Nanobody replacements against a mycobacterial DUF732 protein

The site on this DUF732 domain-containing protein from Mycobacterium poses a mixed problem. Its helices put acidic side chains beside nonpolar ones, so a binder has to cover greasy surface without stranding a carboxylate away from water or a partner. All structures and binding outcomes here were computed, not measured.

Target: MSYVSQPDAVHWGASACDELRNGADVPAVVSTLKNNGGFTTRDAGAIIGAATSELCPDQHQTAMQWAYGQTAS

Starting nanobody: QVQLQESGGGLVQPGGSLRLSCTASESISSIRRLGWYRQISGKERELVARIFILFERIDYSDSVKGRFTITRDNTKNTVYLQMNSLKRGDTAVYYCNAVITEGRRPVDIWGQGTQVTVSS

In silico complex, binder last:
Amino acid sequence: MSYVSQPDAVHWGASACDELRNGADVPAVVSTLKNNGGFTTRDAGAIIGAATSELCPDQHQTAMQWAYGQTAS
Amino acid sequence: QVQLQESGGGLVQPGGSLRLSCTASESISSIRRLGWYRQISGKERELVARIFILFERIDYSDSVKGRFTITRDNTKNTVYLQMNSLKRGDTAVYYCNAVITEGRRPVDIWGQGTQVTVSS
């Protein structure tokens, strides 16, 4: 998680919470975590999961519904 | 302990332009958003423009869209507000604002403010 230069996962997670609370959909947040943060899809999902559990619980159900959509088959 | 230093305010005629700058004293990876607010006399402080740093999203208030542009110089810890087509209603004290994350909490940091006066 500290593979990418200076911002740590808490900082990325808090920033992701700002976007989710502003109405960004989860795929857009994932895309930005990958493009700007250099995270894999798996790591971006982990960041969103942790942030919505610890920092913005009002967004947790949205994040989990996306995650289930990624793994449900 | 981020500190903010503003410059660029002054007196300008309607239709004119000014450029404000704000420099953060430290390059801090915890800066979450950076931008400008203003306080028009007799009113509450209001958002003008801000940049959400990591996601690179920019918000403008409706009253300044198309006239003001916020930019950041990645190499100087500096944010600029280019203010064009100024109107008398833009007269206010303009404050630089940074929001940092300390643990789980956002913390607001404010500059001292710079006066912008639009008058003929």
């Amino acid at each position: 998680m500290s593979y990418v230069s200076q911002p740590d996962a808490v900082h990325w997670g808090a920033s992701a919470c700002d976007e989710l609370r502003n109405g960004a959909d989860v795929p857009a947040v994932v895309s930005t975590l990958k493009n700007n943060g250099g995270f894999t899809t798996r790591d971006a999902g982990a960041i969103i999961g942790a942030a919505t559990s610890e920092l913005c619980p009002d967004q947790h159900q949205t994040a989990m519904q996306w995650a289930y959509g990624q793994t449900a088959s | 302990q981020v500190q903010l230093q503003e410059s660029g305010g002054g007196l300008v005629q309607p239709g004119g332009s000014l450029r404000l700058s704000c420099t953060a004293s430290e390059s801090i990876s915890s800066i979450r958003r950076l931008g400008w607010y203003r306080q028009i006399s007799g009113k509450e402080r209001e958002l003008v423009a801000r940049i959400f740093i990591l996601f690179e999203r920019i918000d403008y208030s409706d009253s300044v869209k198309g006239r003001f542009t916020i930019t950041r110089d990645n190499t100087k810890n500096t944010v600029y507000l280019q203010m064009n087509s100024l109107k008398r209603g833009d007269t206010a004290v303009y404050y630089c604002n940074a929001v940092i994350t300390e643990g789980r909490r956002p913390v607001d940091i404010w500059g001292q403010g710079t006066q912008v006066t639009v008058s003929s």

Numbering is sequential along each chain. Initially, the binder's CDR1 set Ser29 against target Pro7 and His11, and paired Arg32 and Arg33 with target Asp18. In CDR2, Leu54 and Phe55 lay over target Trp12 and Ser15, while Arg57 paired with target Glu19. CDR3 reached target Glu54 through Arg104.

The first mutant, F52Y+L54M+F55Y, was computed to be strongly unfavorable. Binder Phe52 had touched target Asp18, Leu54 had covered target His11, and Phe55 had nestled among target Trp12, Ala16, Val29 and Leu33. A tyrosine hydroxyl may suit that nonpolar patch poorly, but the complex could not be modelled reliably.

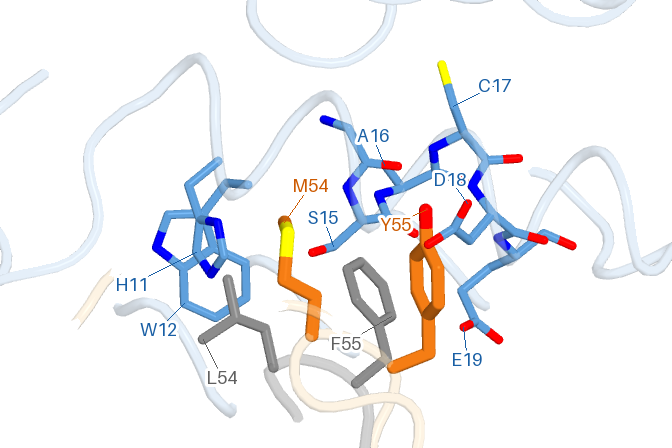
F55Y and L54M overlaid on the earlier pose near target Trp12 and Ser15, with old side chains gray, new ones orange and target residues blue. Dashes in these pictures mark polar contacts in a single prediction; the description keeps to bonds found in a majority of the models.

S29L+L54K+R104H came out far behind in the prediction, with no dependable binding geometry. It put a charge where binder Leu54 had met target Trp12 and removed the arginine paired with target Glu54. Either could have been costly.

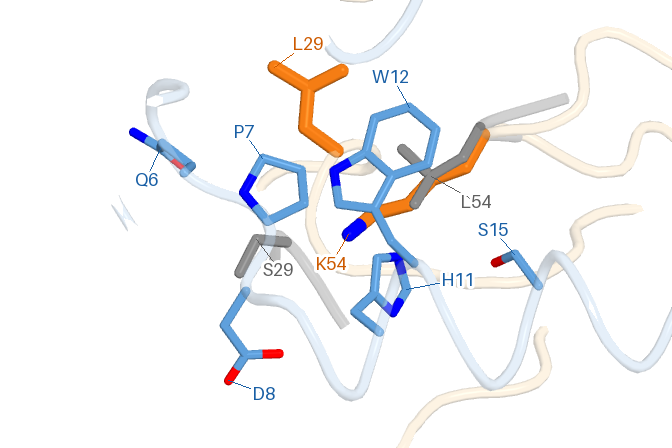
L54K and S29L overlaid on the earlier pose near target Pro7, His11 and Trp12.

R32T+F55L+G103L was predicted to be very damaging. Binder Thr32 offered target Asp18 a hydrogen bond instead of a salt bridge, the smaller Leu55 lost target Trp12, Ala16 and Val29, and Leu103 found no lasting partner. The nanobody shifted, and its Leu54 left target Pro7 and His11.

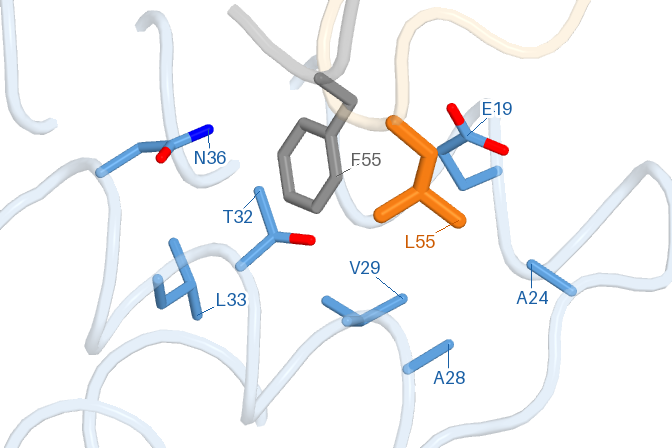
F55L beside target Glu19, Ala28 and Thr32.

R33V+F55Y+R104Q was expected to hurt badly. It removed arginines paired with target Asp18 and Glu54 and again added a hydroxyl to binder Phe55. Its placement was too uncertain to show new contacts.

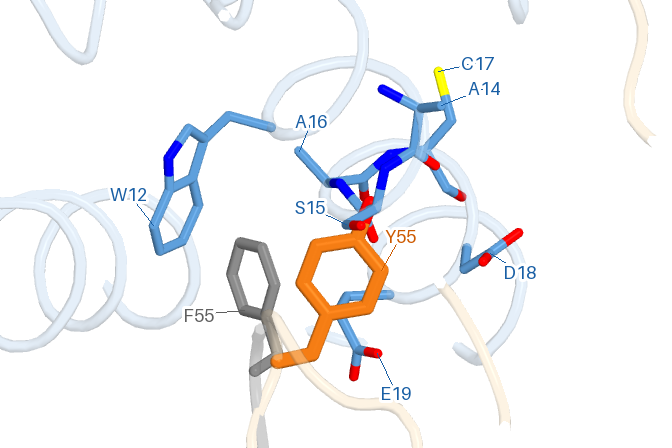
F55Y overlaid on the earlier pose near target Trp12, Ala16 and Glu19.

S30D+F55L+G103S also fell far behind in the prediction and lacked a convincing pose. Binder Ser30 and Gly103 had only grazed the target, making the lost Phe55 ring the likeliest cause, though it was not isolated.

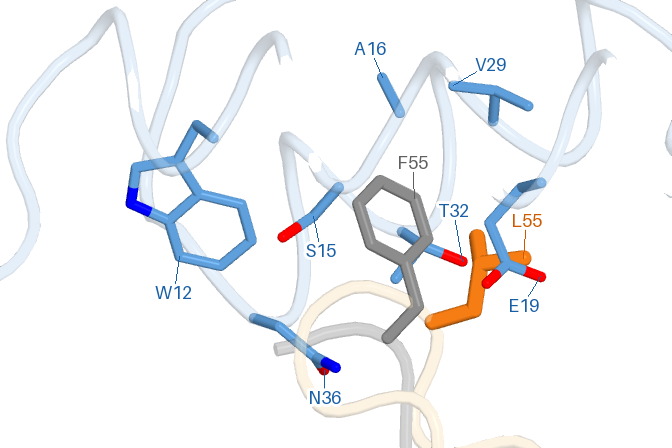
F55L overlaid on the earlier pose near target Trp12 and Val29.

S29L+F55S+R57Y was computed to be highly unfavorable, with no trustworthy pose. Serine is probably too small to cover the patch under binder Phe55, and tyrosine lacks the charge that binder Arg57 had offered target Glu19.

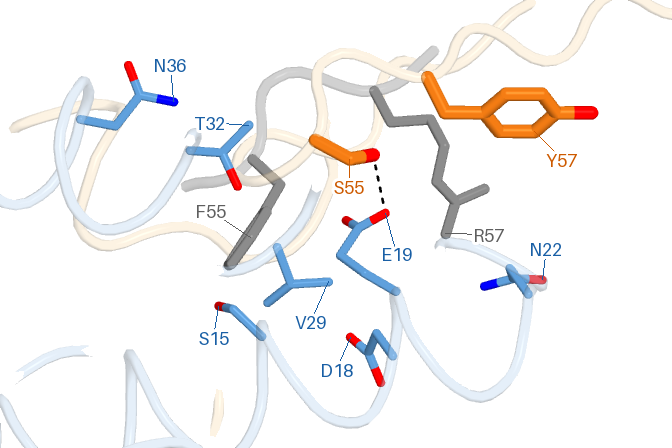
F55S and R57Y near target Glu19, Asn22 and Val29.

F52H alone came out ahead in the prediction and became the best design so far. Binder Phe52 had rested against target Asp18, whereas His52 only brushed that residue and Glu19. A smaller, polar ring may be easier to accommodate beside two carboxylates.

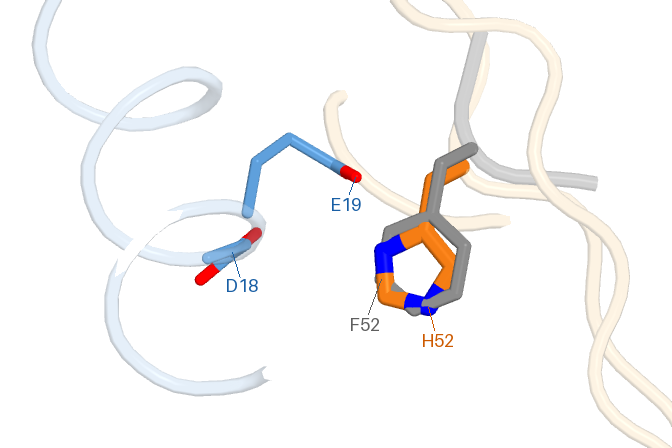
F52H beside target Asp18 and Glu19.

Added to that design, R32D+R104W+P106R was predicted to be advantageous and was kept. Binder Trp104 gave up the salt bridge to target Glu54 but spread across target Val10, Gly13, Ala50, Ala51, Glu54 and Leu55, where small side chains plausibly leave room for an indole. Binder Arg106 took over Arg32's pairing with target Asp18, while the new Asp32 hydrogen-bonded to target His11. No single replacement can take the credit.

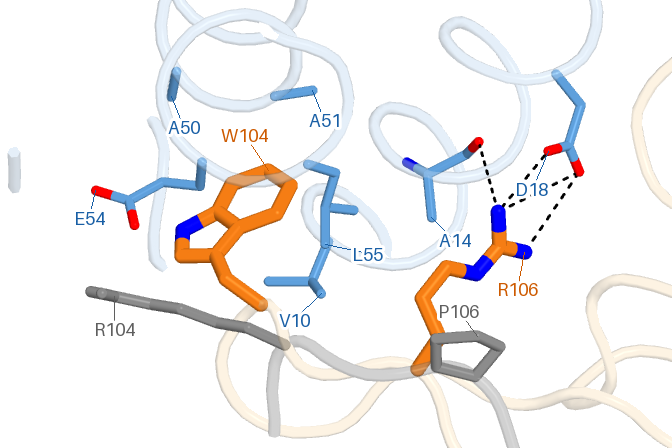
R104W and P106R with target Val10, Asp18, Ala50 and Leu55.

Next, S30G+G103M+D108E was computed to be favorable, and all three replacements joined the best design so far. Binder Gly30 grazed target His11 as serine had, Met103 just reached target Val10, and position 108 still had no stable partner. These contacts do not explain the gain.

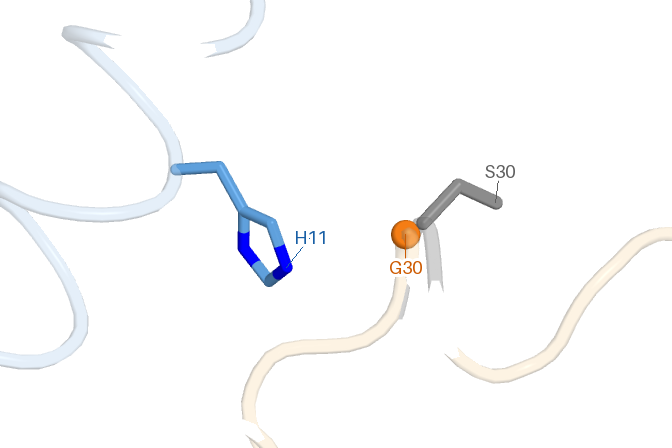
S30G beside target His11.

Against this updated design, F55W+R57A+R106K was expected to hurt severely, and it could not be placed with confidence. Tryptophan may crowd the space that binder Phe55 occupied, alanine cannot pair with target Glu19, and lysine may engage target Asp18 less well than arginine.

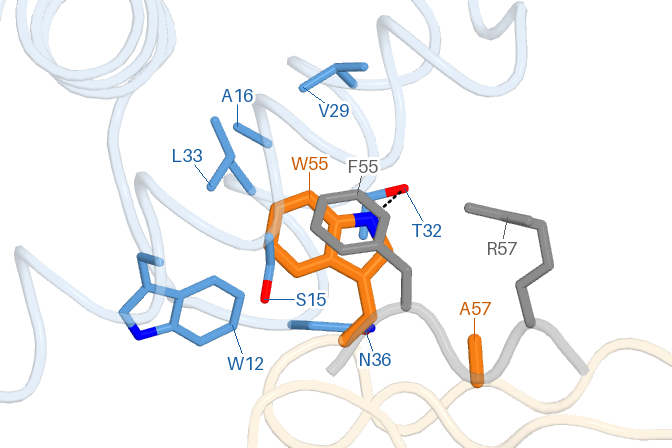
F55W and R57A with target Trp12, Val29 and Thr32.

L54T came out behind in the prediction. Like leucine, binder Thr54 touched target His11 and Trp12, and it added a hydrogen bond to target Ser15. Binder Arg57 and Arg106 gained hydrogen bonds too. Apparently these were worth less than leucine's larger nonpolar surface, perhaps because polar groups must shed water to pair.

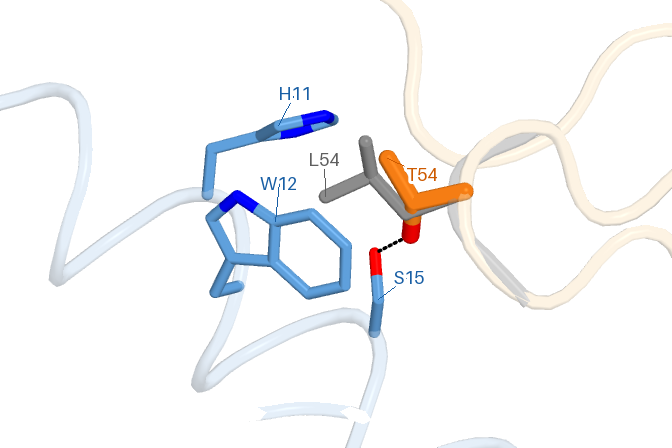
L54T with target His11, Trp12 and Ser15.

G30H+I31L+L54R was predicted to be very damaging and gave no reliable complex. Binder positions 30 and 31 had only skimmed target His11. I suspect the charge replacing binder Leu54 beside target Trp12, although the CDR1 changes could also have altered that loop.

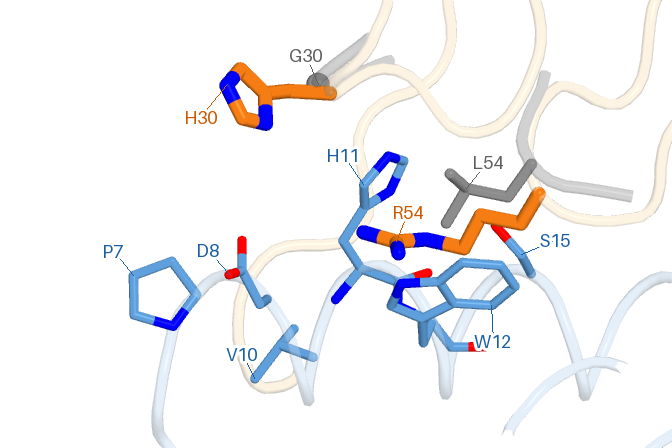
L54R and G30H overlaid on the earlier pose near target His11 and Trp12.

R57N by itself was computed to be strongly unfavorable. Binder Arg57 had lain against target Glu19 and Asn22, forming a salt bridge with the former. Shorter, neutral asparagine left the whole pose uncertain, suggesting that this position needs reach, positive charge or both.

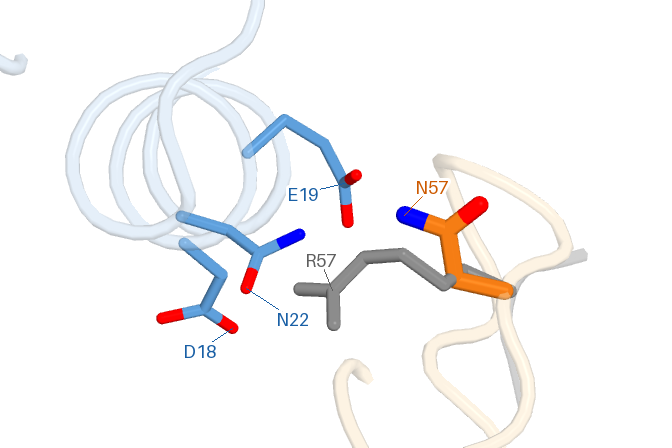
R57N overlaid on the earlier pose near target Glu19 and Asn22.

G30S+D32R+W104Y came out far behind in the prediction. Binder Tyr104 kept target Val10, Glu54 and Leu55 but missed Gly13, Ala50 and Ala51, which the larger tryptophan had covered. The restored binder Arg32 paired with target Asp18 while Arg106 lost that pairing, so the arginines may compete. Binder Ser30 remained peripheral.

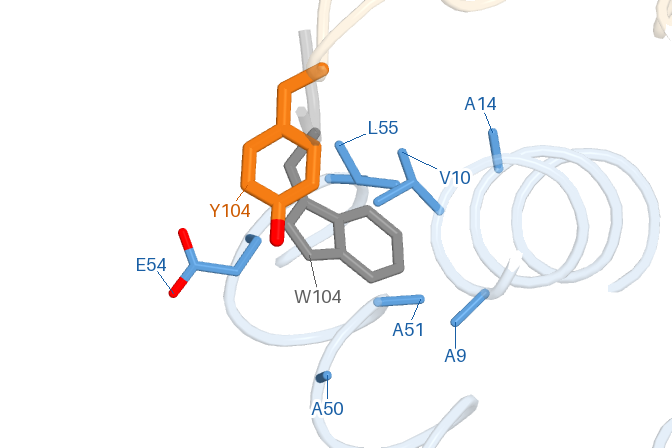
W104Y with target Val10, Ala50, Ala51 and Leu55.

R33K+L54F+R106N was expected to hurt greatly. Binder Lys33 and Phe54 kept their predecessors' partners, but Asn106 let go of target Asp18, and binder Ser29 lost its backbone hydrogen bond to target His11. Those losses offer a plausible explanation, without clearing the other two replacements.

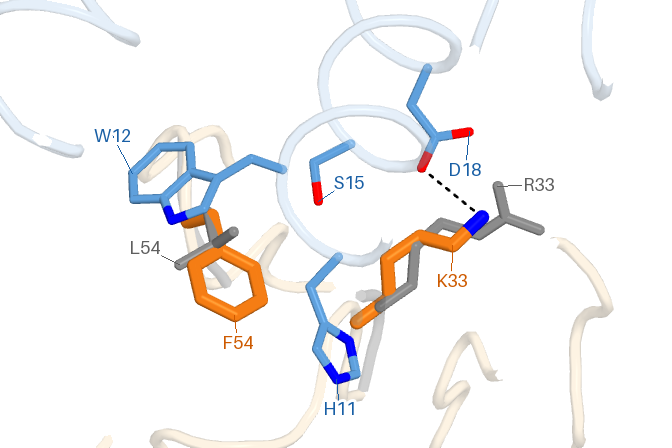
L54F and R33K with target His11, Trp12 and Asp18.

S29Y+G30R+T101V was predicted to be highly damaging. Binder Val101 covered target Val10 and Ala14 as threonine had, and the backbone hydrogen bond to target His11 passed from binder position 29 to Arg30. Binder Asp32 traded target His11 for Ser15 and came close to target Asp18, where like charges probably repelled.

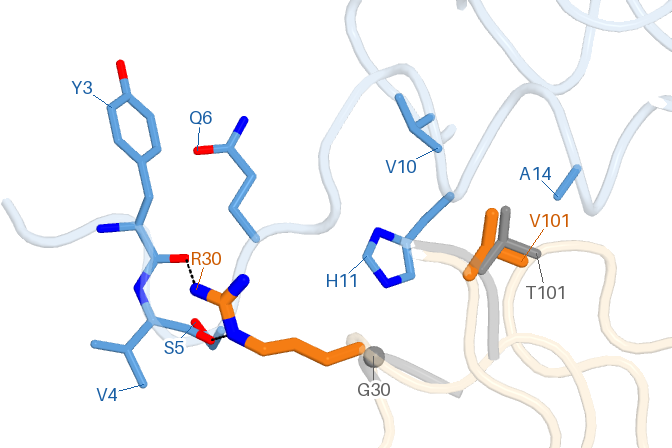
T101V and G30R with target Val4, Val10, His11 and Ala14.

The best design overall carried S30G+R32D+F52H+G103M+R104W+P106R+D108E. It came out far ahead of the start in the prediction, with a confidently modelled interface.

Final nanobody: QVQLQESGGGLVQPGGSLRLSCTASESISGIDRLGWYRQISGKERELVARIHILFERIDYSDSVKGRFTITRDNTKNTVYLQMNSLKRGDTAVYYCNAVITEMWRRVEIWGQGTQVTVSS

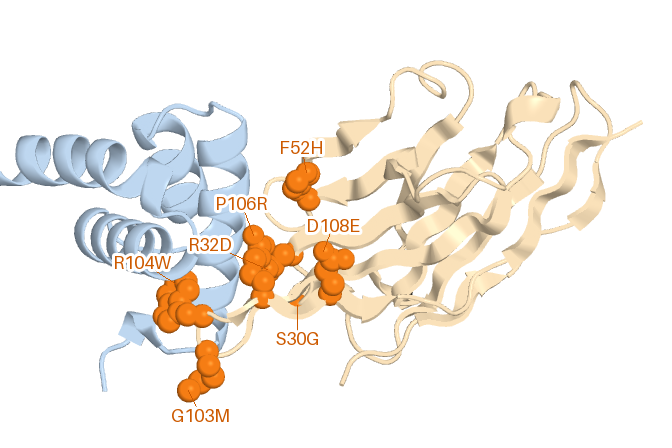
The final complex, with the target pale blue, the binder pale orange and side chains differing from the start as orange spheres.

The predictions favored a binder with two areas of nonpolar packing. One was Leu54 and Phe55 around target Trp12, and the other was Trp104 across target Val10, Gly13, Ala50 and Ala51, with binder Thr101 alongside. They also favored long, positive side chains at the neighboring acids: binder Arg57 for target Glu19, and Arg33 with Arg106 for target Asp18. Histidine was preferred to phenylalanine at binder position 52, and the best design held target His11 with hydrogen bonds from Asp32 and the Ser29 backbone.

The clearest things to avoid were a short, neutral residue at binder position 57 and a small, polar one at 54, since each was tested alone. Every mutant replacing Phe55 also did much worse, although always alongside other changes. With that same caveat, the predictions argued against a positive charge at binder position 54, a smaller ring at 104, and CDR1 changes that bring Asp32 close to target Asp18.